The target was the polyhydroxyalkanoic acid inclusion protein PhaP from Paenibacillaceae.

Target sequence: MAVNKKAEKEPVAVQAANQGGASMIDTMWDGWMNGVKMVYAYQREMENLMLQTLERQKEIWEKTTENLEKVEEEMKKFLEDAKVSYQNNMKNVGGEQLGKTFEEWAQRLDEIAKRIQQLTWTPGKASLNVVNKSQEQLEVSFKNLLAQQQKTRDEVQALMDNFLQQVKMTQKGLLESLEANKNNTINMFK

Starting minibinder sequence: MNFKEELKKELEKKKKKLEKRFDELIEEIRKNIKDPFFKEAAVSIISSMKSNFSAFATEYIRFLL

Co-folded model of the target and the binder:
């Protein structure tokens, strides 16, 4: 449908249309930019949740390491307490001579306890340390990736803001030119 | 009950308590670590440590008594 405008009230209607048109240009593009900012805010929130998850996993890993060290100490105490209890009983029942014989046997018990620690803890602790270092390396790499994504979003947003201002100025300039041509045409018929 | 029987009973109780400590560590890892690779690697390692402890603690008790 064609819209036909009467020229009789053109100066007042043209002023209102110019102010409404320029405001509409700003409203449309600012609305679009706010939508983009909402998407970026959502992405940032998701990234912050990922970082919180990584920090919680780090805390759990530190607690697990601490508890594993406590278990190691409990194991060492278990082996030593058992040996000492038996040695003391043999000394009390059999006197110093049986206690001295147990001292030679205690060297063999110490070798068995050393094997338990070497077979139970040394390779396990080494393997867990490799896992922990690997997780730390992935954590650092992931944080660097998120920092680069945030930097990229900031750079893109700055470019979009600049481009948006250029588009707004161009559209407002075109609107101003169109209204000036309209006024010149109207004035020619007066 | 004689000394050896009392000591064996006490050592078996302590061995089972330590085995339970390994299970508690494994459960904490399964519950709280999200990455399946690191979770299962740590569980496997600690399970192996528990199994080796149990086997050698049994031999230690038997050799002592």

All structures and effects described here came from computed predictions of the complex, and none was measured.

## Trial 1: L64M

With L64M, the binder was predicted to grip PhaP about as tightly as the starting design, which remained the reference for comparison. Leu64, near the end of the binder's second helix, lay against target Tyr86 and Leu109. Methionine kept Tyr86 and exchanged Leu109 for Ala82, apparently an even trade of nonpolar contacts.

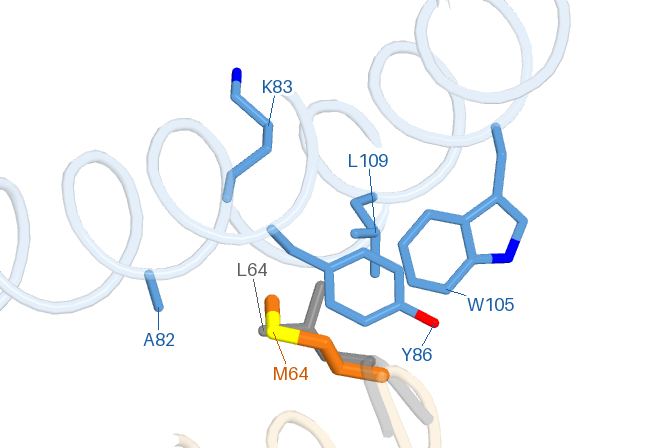
L64M, with the old side chain in gray, the new one in orange, and target Ala82, Tyr86, Trp105 and Leu109 in blue. The close-ups each come from a single predicted structure, whose polar contacts are dashed; the text goes by what most predictions agree on, which may be fewer bonds.

## Trial 2: L64K

L64K likely disfavored complex formation and was discarded. The variant could not be placed reliably on the target, so its contacts were unknown. A charged amine was probably a poor replacement for leucine between target Tyr86 and Leu109.

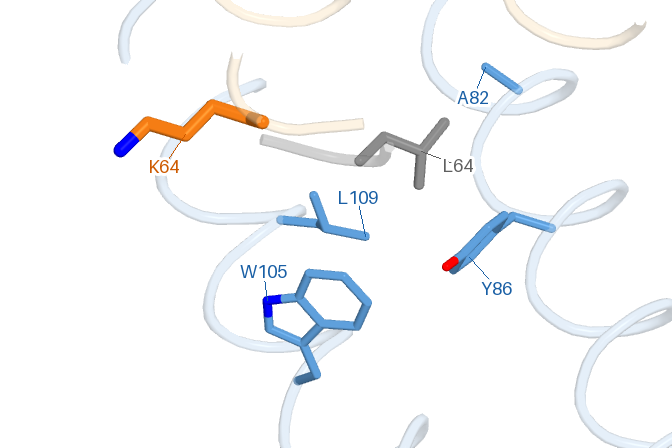
L64K overlaid on the reference pose, near target Ala82, Tyr86, Trp105 and Leu109.

## Trial 3: I46V/L64Y

Introducing I46V/L64Y decreased the binder's predicted affinity, and neither substitution was kept. In the reference, binder Ile46 touched target Leu128, but the variant gave no dependable binding geometry. Valine may have been too short there, or tyrosine too bulky beside target Tyr86 and Leu109; the two effects could not be separated.

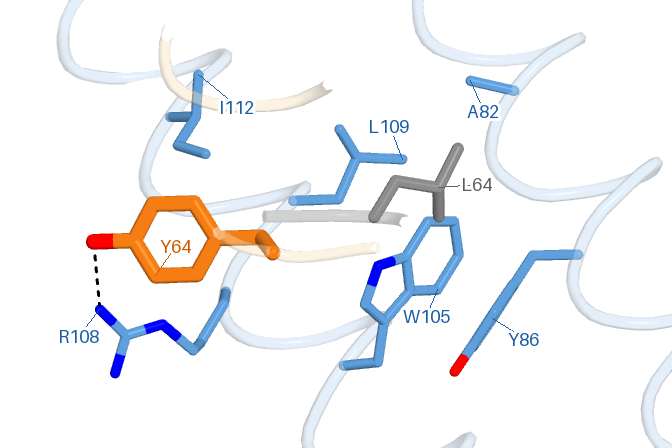
L64Y among target Tyr86, Trp105, Arg108, Leu109 and Ile112.

## Trial 4: I33Y

Once I33Y was made, the binder was expected to hold the target more tightly, and this variant became the reference. Ile33, in the loop between the binder's helices, had reached only target Trp61. Tyrosine also covered target Gln57 and Ile60. Its broad ring plausibly buried more surface, outweighing a lost contact between binder Tyr60 and target Ile112.

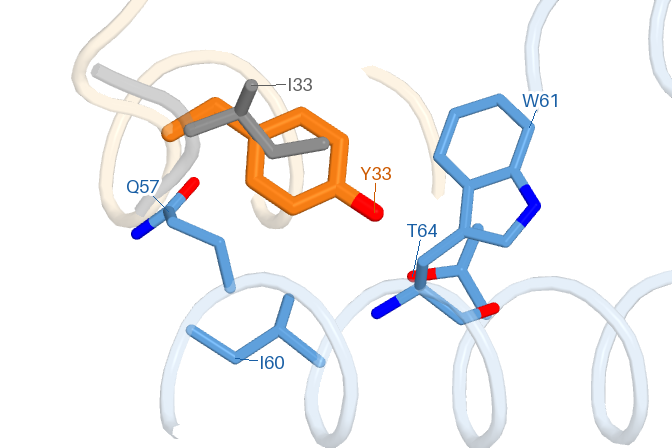
I33Y beside target Gln57, Ile60, Trp61 and Thr64.

## Trial 5: F56D

F56D was predicted to favor complex formation and was carried forward. On the binder's second helix, Phe56 had rested against target Ile116 and Thr120. Aspartate retained Ile116 and formed a salt bridge with target Arg115. A complementary charge thus seemed more useful than an aromatic ring, although the earlier contacts had looked largely hydrophobic.

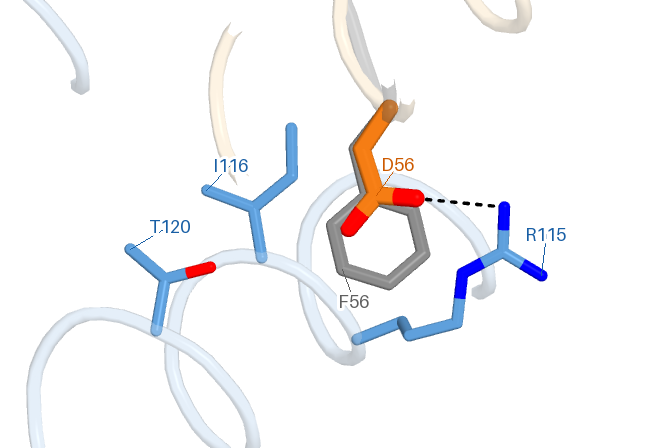
F56D with target Arg115, Ile116 and Thr120.

## Trial 6: E6K/F63V

Introducing E6K/F63V increased the computed affinity, and both substitutions entered the reference. Position 6, on the binder's first helix, made no persistent target contact with either charge. At position 63, valine gave up the ring's contact with target Trp105 but stayed against Arg108, Leu109 and Ile112. The smaller side chain may have fitted more easily, or the charge reversal may have acted indirectly; neither was tested alone.

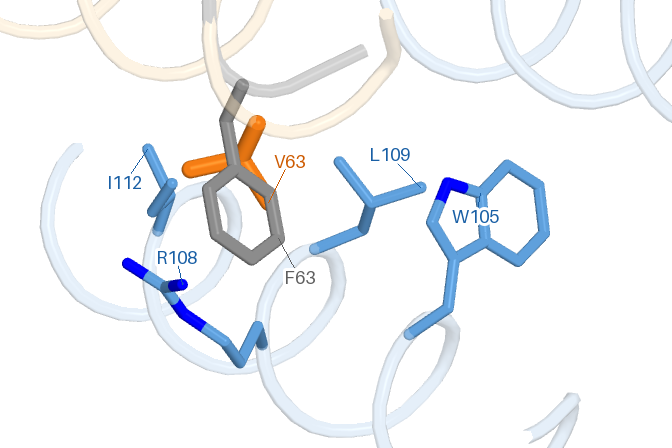
F63V with target Trp105, Arg108, Leu109 and Ile112.

## Trial 7: F22D/F53L

With F22D/F53L, the modelled grip was far looser than that of the reference, and the pair was rejected. Binder Phe22 had met target Val71 and Trp121, while Phe53, on the other binder helix, had met target Met75. No trustworthy pose emerged for the variant. Burying a carboxylate among nonpolar groups is costly, which made Asp22 a reasonable suspect, though losing the ring at position 53 could also have mattered.

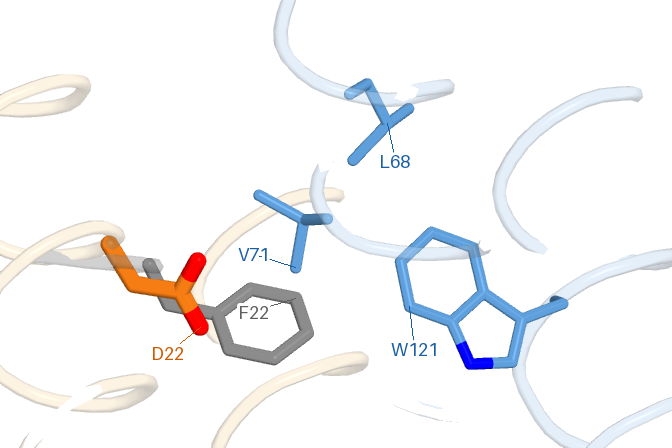
F22D overlaid on the reference pose, near target Leu68, Val71 and Trp121.

## Trial 8: L64F

L64F was predicted to disfavor complex formation strongly, so leucine stayed. In the current reference, binder Leu64 nestled among target Ala82, Tyr86, Trp105 and Leu109, with a backbone hydrogen bond to Trp105. Phenylalanine lost that bond and the Ala82 contact, and neighboring binder Val63 parted from target Ile112. The rigid ring seemed to unseat this end of the helix, at a cost not offset by gains elsewhere, such as a salt bridge from binder Lys14 to target Asp81.

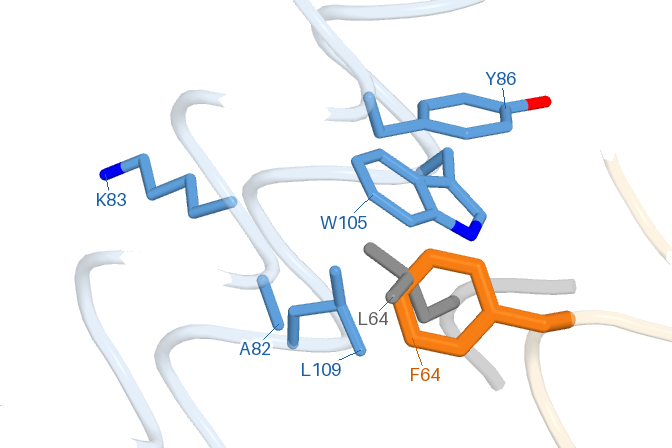
L64F among target Ala82, Lys83, Tyr86, Trp105 and Leu109.

## Trial 9: R21S

Introducing R21S lowered the predicted affinity, and the reference stood. Arg21, on the binder's first helix, had touched target Val71 and formed a salt bridge with Glu74. The short, neutral serine kept only Val71. Loss of the charge pair was the simplest explanation, although contacts also shifted elsewhere.

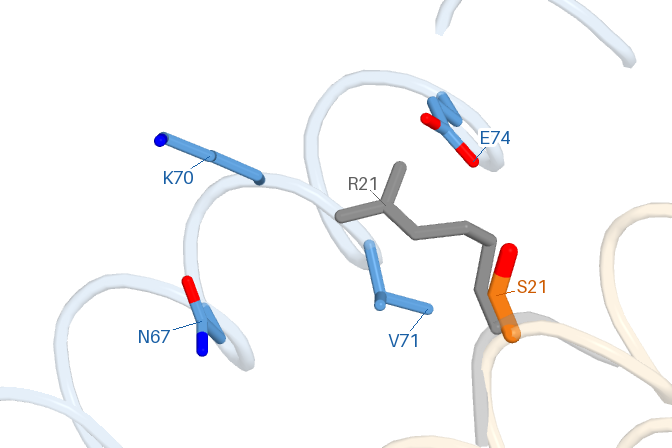
R21S near target Asn67, Lys70, Val71 and Glu74.

## Trial 10: K4V/M49Q

After K4V/M49Q, the binder was expected to grip much more loosely, and the variant was dropped. Binder Val4 lacked the lysine's contact with target Tyr86, from which binder Leu65 also withdrew. Midway along the binder's second helix, Gln49 kept target Thr120 and Trp121 but lost Leu68 and Gly124. A polar amide may have suited this largely nonpolar patch less than methionine did, but either substitution could have been responsible.

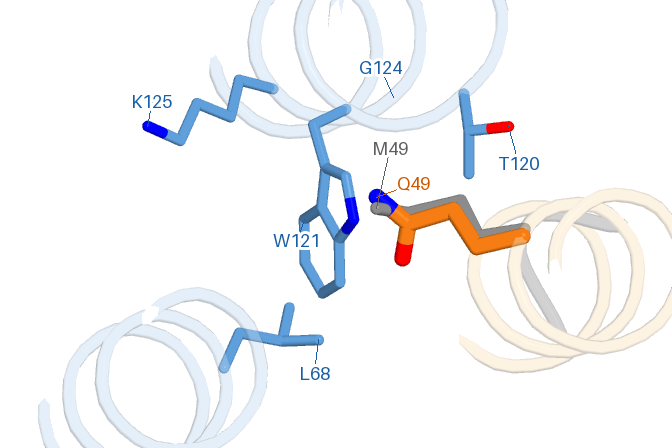
M49Q with target Leu68, Thr120, Trp121 and Gly124.

## Trial 11: D35N/Y60F/L64F

D35N/Y60F/L64F likely made complex formation far less favorable and was not adopted. In the binder's loop, position 35 lost a backbone hydrogen bond to target Gln57 and merely grazed Leu138. Lacking the tyrosine hydroxyl, binder Phe60 lost the hydrogen bond to the backbone of target Leu79, while Phe64 left the leucine's site for target Arg108 and Ile112. Since L64F alone had been very damaging, the cost of the other two substitutions remained unclear.

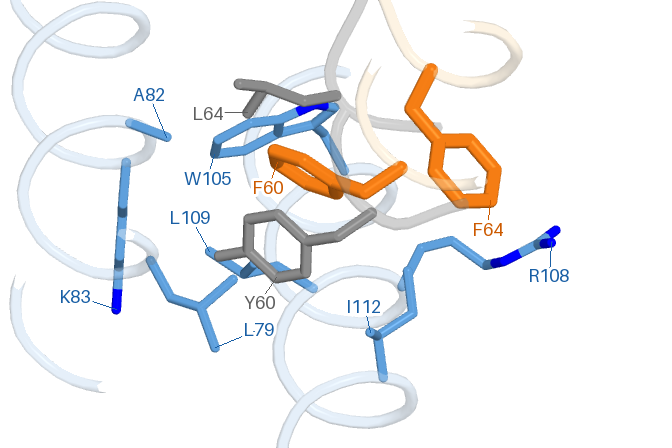
Y60F/L64F with target Leu79, Ala82, Trp105, Arg108, Leu109 and Ile112.

## Trial 12: L25R

Introducing L25R left the computed affinity essentially unchanged, and the reference was retained. From the binder's first helix, arginine lay against target Asn67 and Leu68 just as leucine had. Its aliphatic stem presumably stood in for leucine while the charged tip remained solvated.

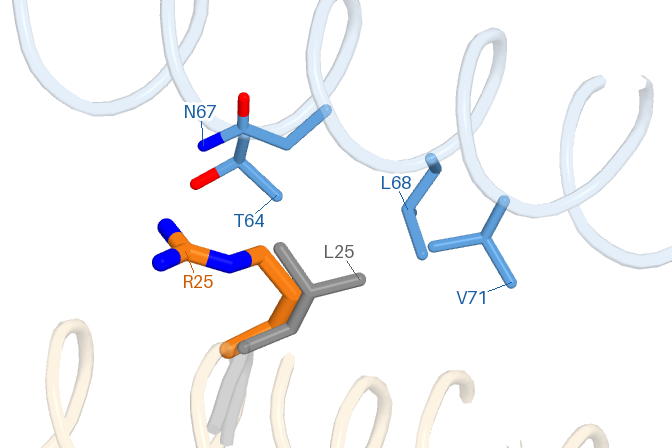
L25R beside target Thr64, Asn67, Leu68 and Val71.

## Trial 13: L25I/K34P/D35N

Once L25I/K34P/D35N was made, the binder was predicted to grip more tightly, and all three substitutions joined the reference. Binder Ile25 kept target Asn67 and Leu68. Both loop positions gave up backbone hydrogen bonds to target Gln57: Pro34 instead rested on target Thr53 and Gln57, and Asn35 only brushed Gln57. Target Leu68 also exchanged binder Met49 for Phe22 and Ile46. Proline may have stiffened the loop in a useful shape, but the gain could not be assigned to one substitution.

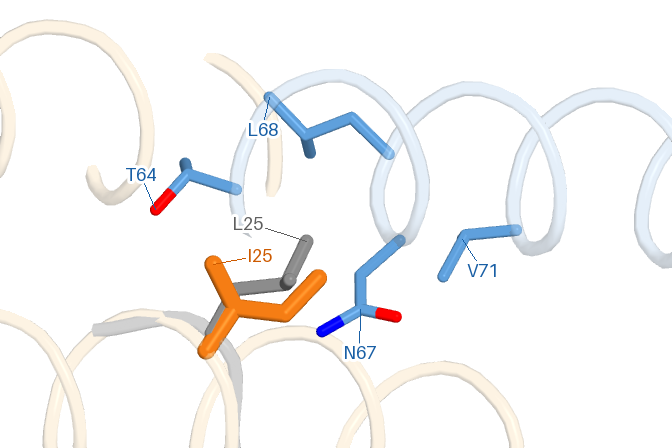
L25I beside target Thr64, Asn67, Leu68 and Val71.

## Trial 14: F3M/F38D/L64F

F3M/F38D/L64F was computed to disfavor complex formation greatly and was rejected. Binder Met3 kept target Asn89 but lost Tyr86. Phe38, early in the binder's second helix, had spanned target Val131, Ser134, Gln135 and Leu138; aspartate gained a hydrogen bond to Gln135 but uncovered Ser134 and Leu138. Binder Phe64 again lacked the backbone bond to target Trp105. L64F could have explained the decline by itself, leaving the importance of Phe38 unresolved.

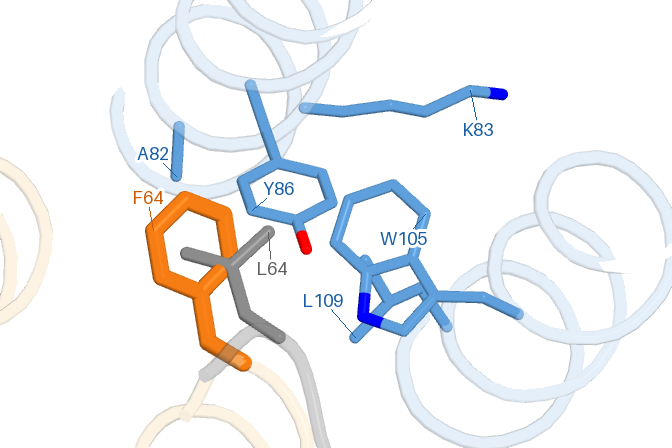
L64F with target Ala82, Lys83, Tyr86, Trp105 and Leu109.

## Trial 15: L65T

Introducing L65T made little difference to predicted affinity, and it was not carried forward. The binder's terminal leucine had touched target Tyr86, whereas threonine found no lasting partner. The backbone bond from binder Leu64 to target Trp105 also disappeared, suggesting that its loss did not by itself explain the L64F penalty.

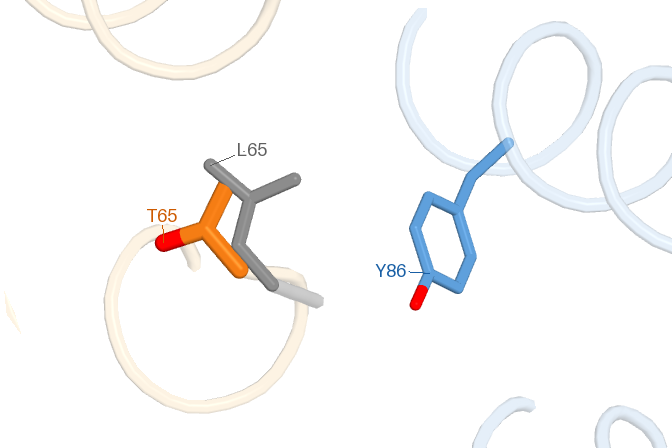
L65T near target Tyr86.

## Trial 16: F3Q

With F3Q, the binder was expected to hold about as tightly as the reference, which stayed in place. Binder Phe3 had lain against target Tyr86 and Asn89, while glutamine scarcely reached Asn89. Helix ends often fray, which may be why these contacts counted for little.

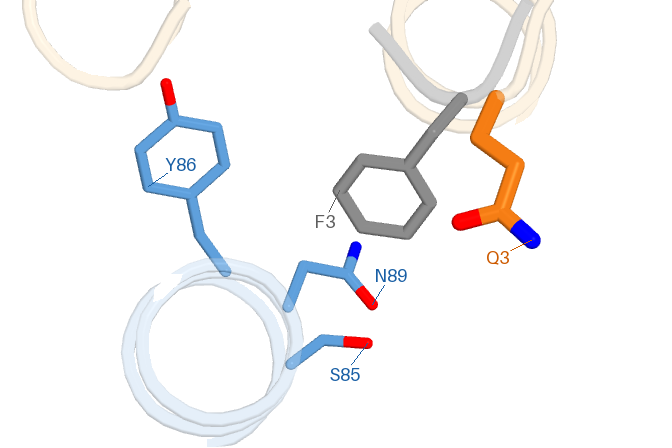
F3Q near target Ser85, Tyr86 and Asn89.

## Trial 17: Y33N/I46E

Y33N/I46E likely hindered complex formation severely and was discarded. In the reference, binder Tyr33 covered target Gln57, Ile60 and Trp61 and hydrogen-bonded to Gln135; asparagine made only glancing contact with them. Binder Glu46 likewise only skimmed target Leu68 and Leu128, where isoleucine had been seated. Both the lost ring and a charge placed between leucines could have contributed.

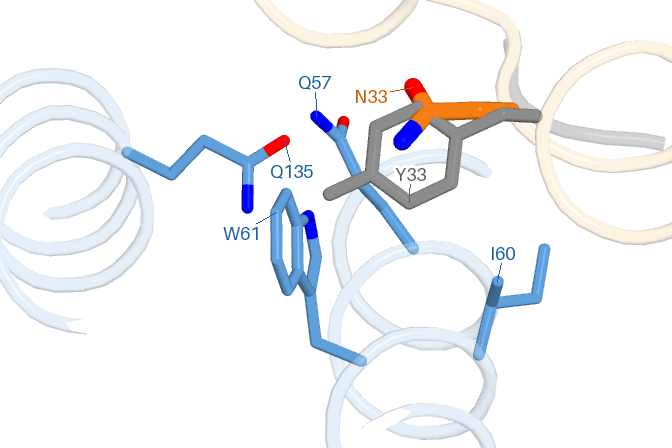
Y33N with target Gln57, Ile60, Trp61 and Gln135.

## The resulting design

The best design was the reference established in trial 13. It carried E6K/L25I/I33Y/K34P/D35N/F56D/F63V and was predicted to bind far better than the starting design.

Final sequence: MNFKEKLKKELEKKKKKLEKRFDEIIEEIRKNYPNPFFKEAAVSIISSMKSNFSADATEYIRVLL

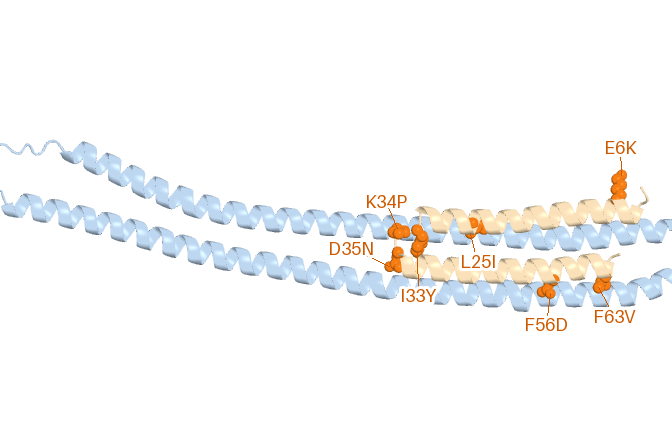
The whole final complex, with PhaP in pale blue, the binder in pale orange, and side chains that differ from the start as orange spheres.

The predictions favored a binder with a long nonpolar face and well-placed polar partners. The clearest gains came from tyrosine at binder position 33, against target Gln57, Ile60 and Trp61, and aspartate at 56, opposite target Arg115. Binder Arg21 was worth keeping opposite target Glu74. Binder position 64 suited leucine or, in the starting design, methionine. Lys6 with Val63, and Ile25 with Pro34 and Asn35, were favored in the binder only as groups.

Binder Phe22, Phe38, Ile46, Met49, Phe53 and Tyr60 supplied much of the remaining interface, although they were varied only in combinations. Positions 3, 25 and 65 tolerated polar replacements. The predictions argued against lysine or an aromatic ring at position 64, against removing the charge pair at 21, and, less directly, against charged or polar side chains at 22, 46 and 49, which faced the target's hydrophobic surface around Leu68, Trp121 and Leu128.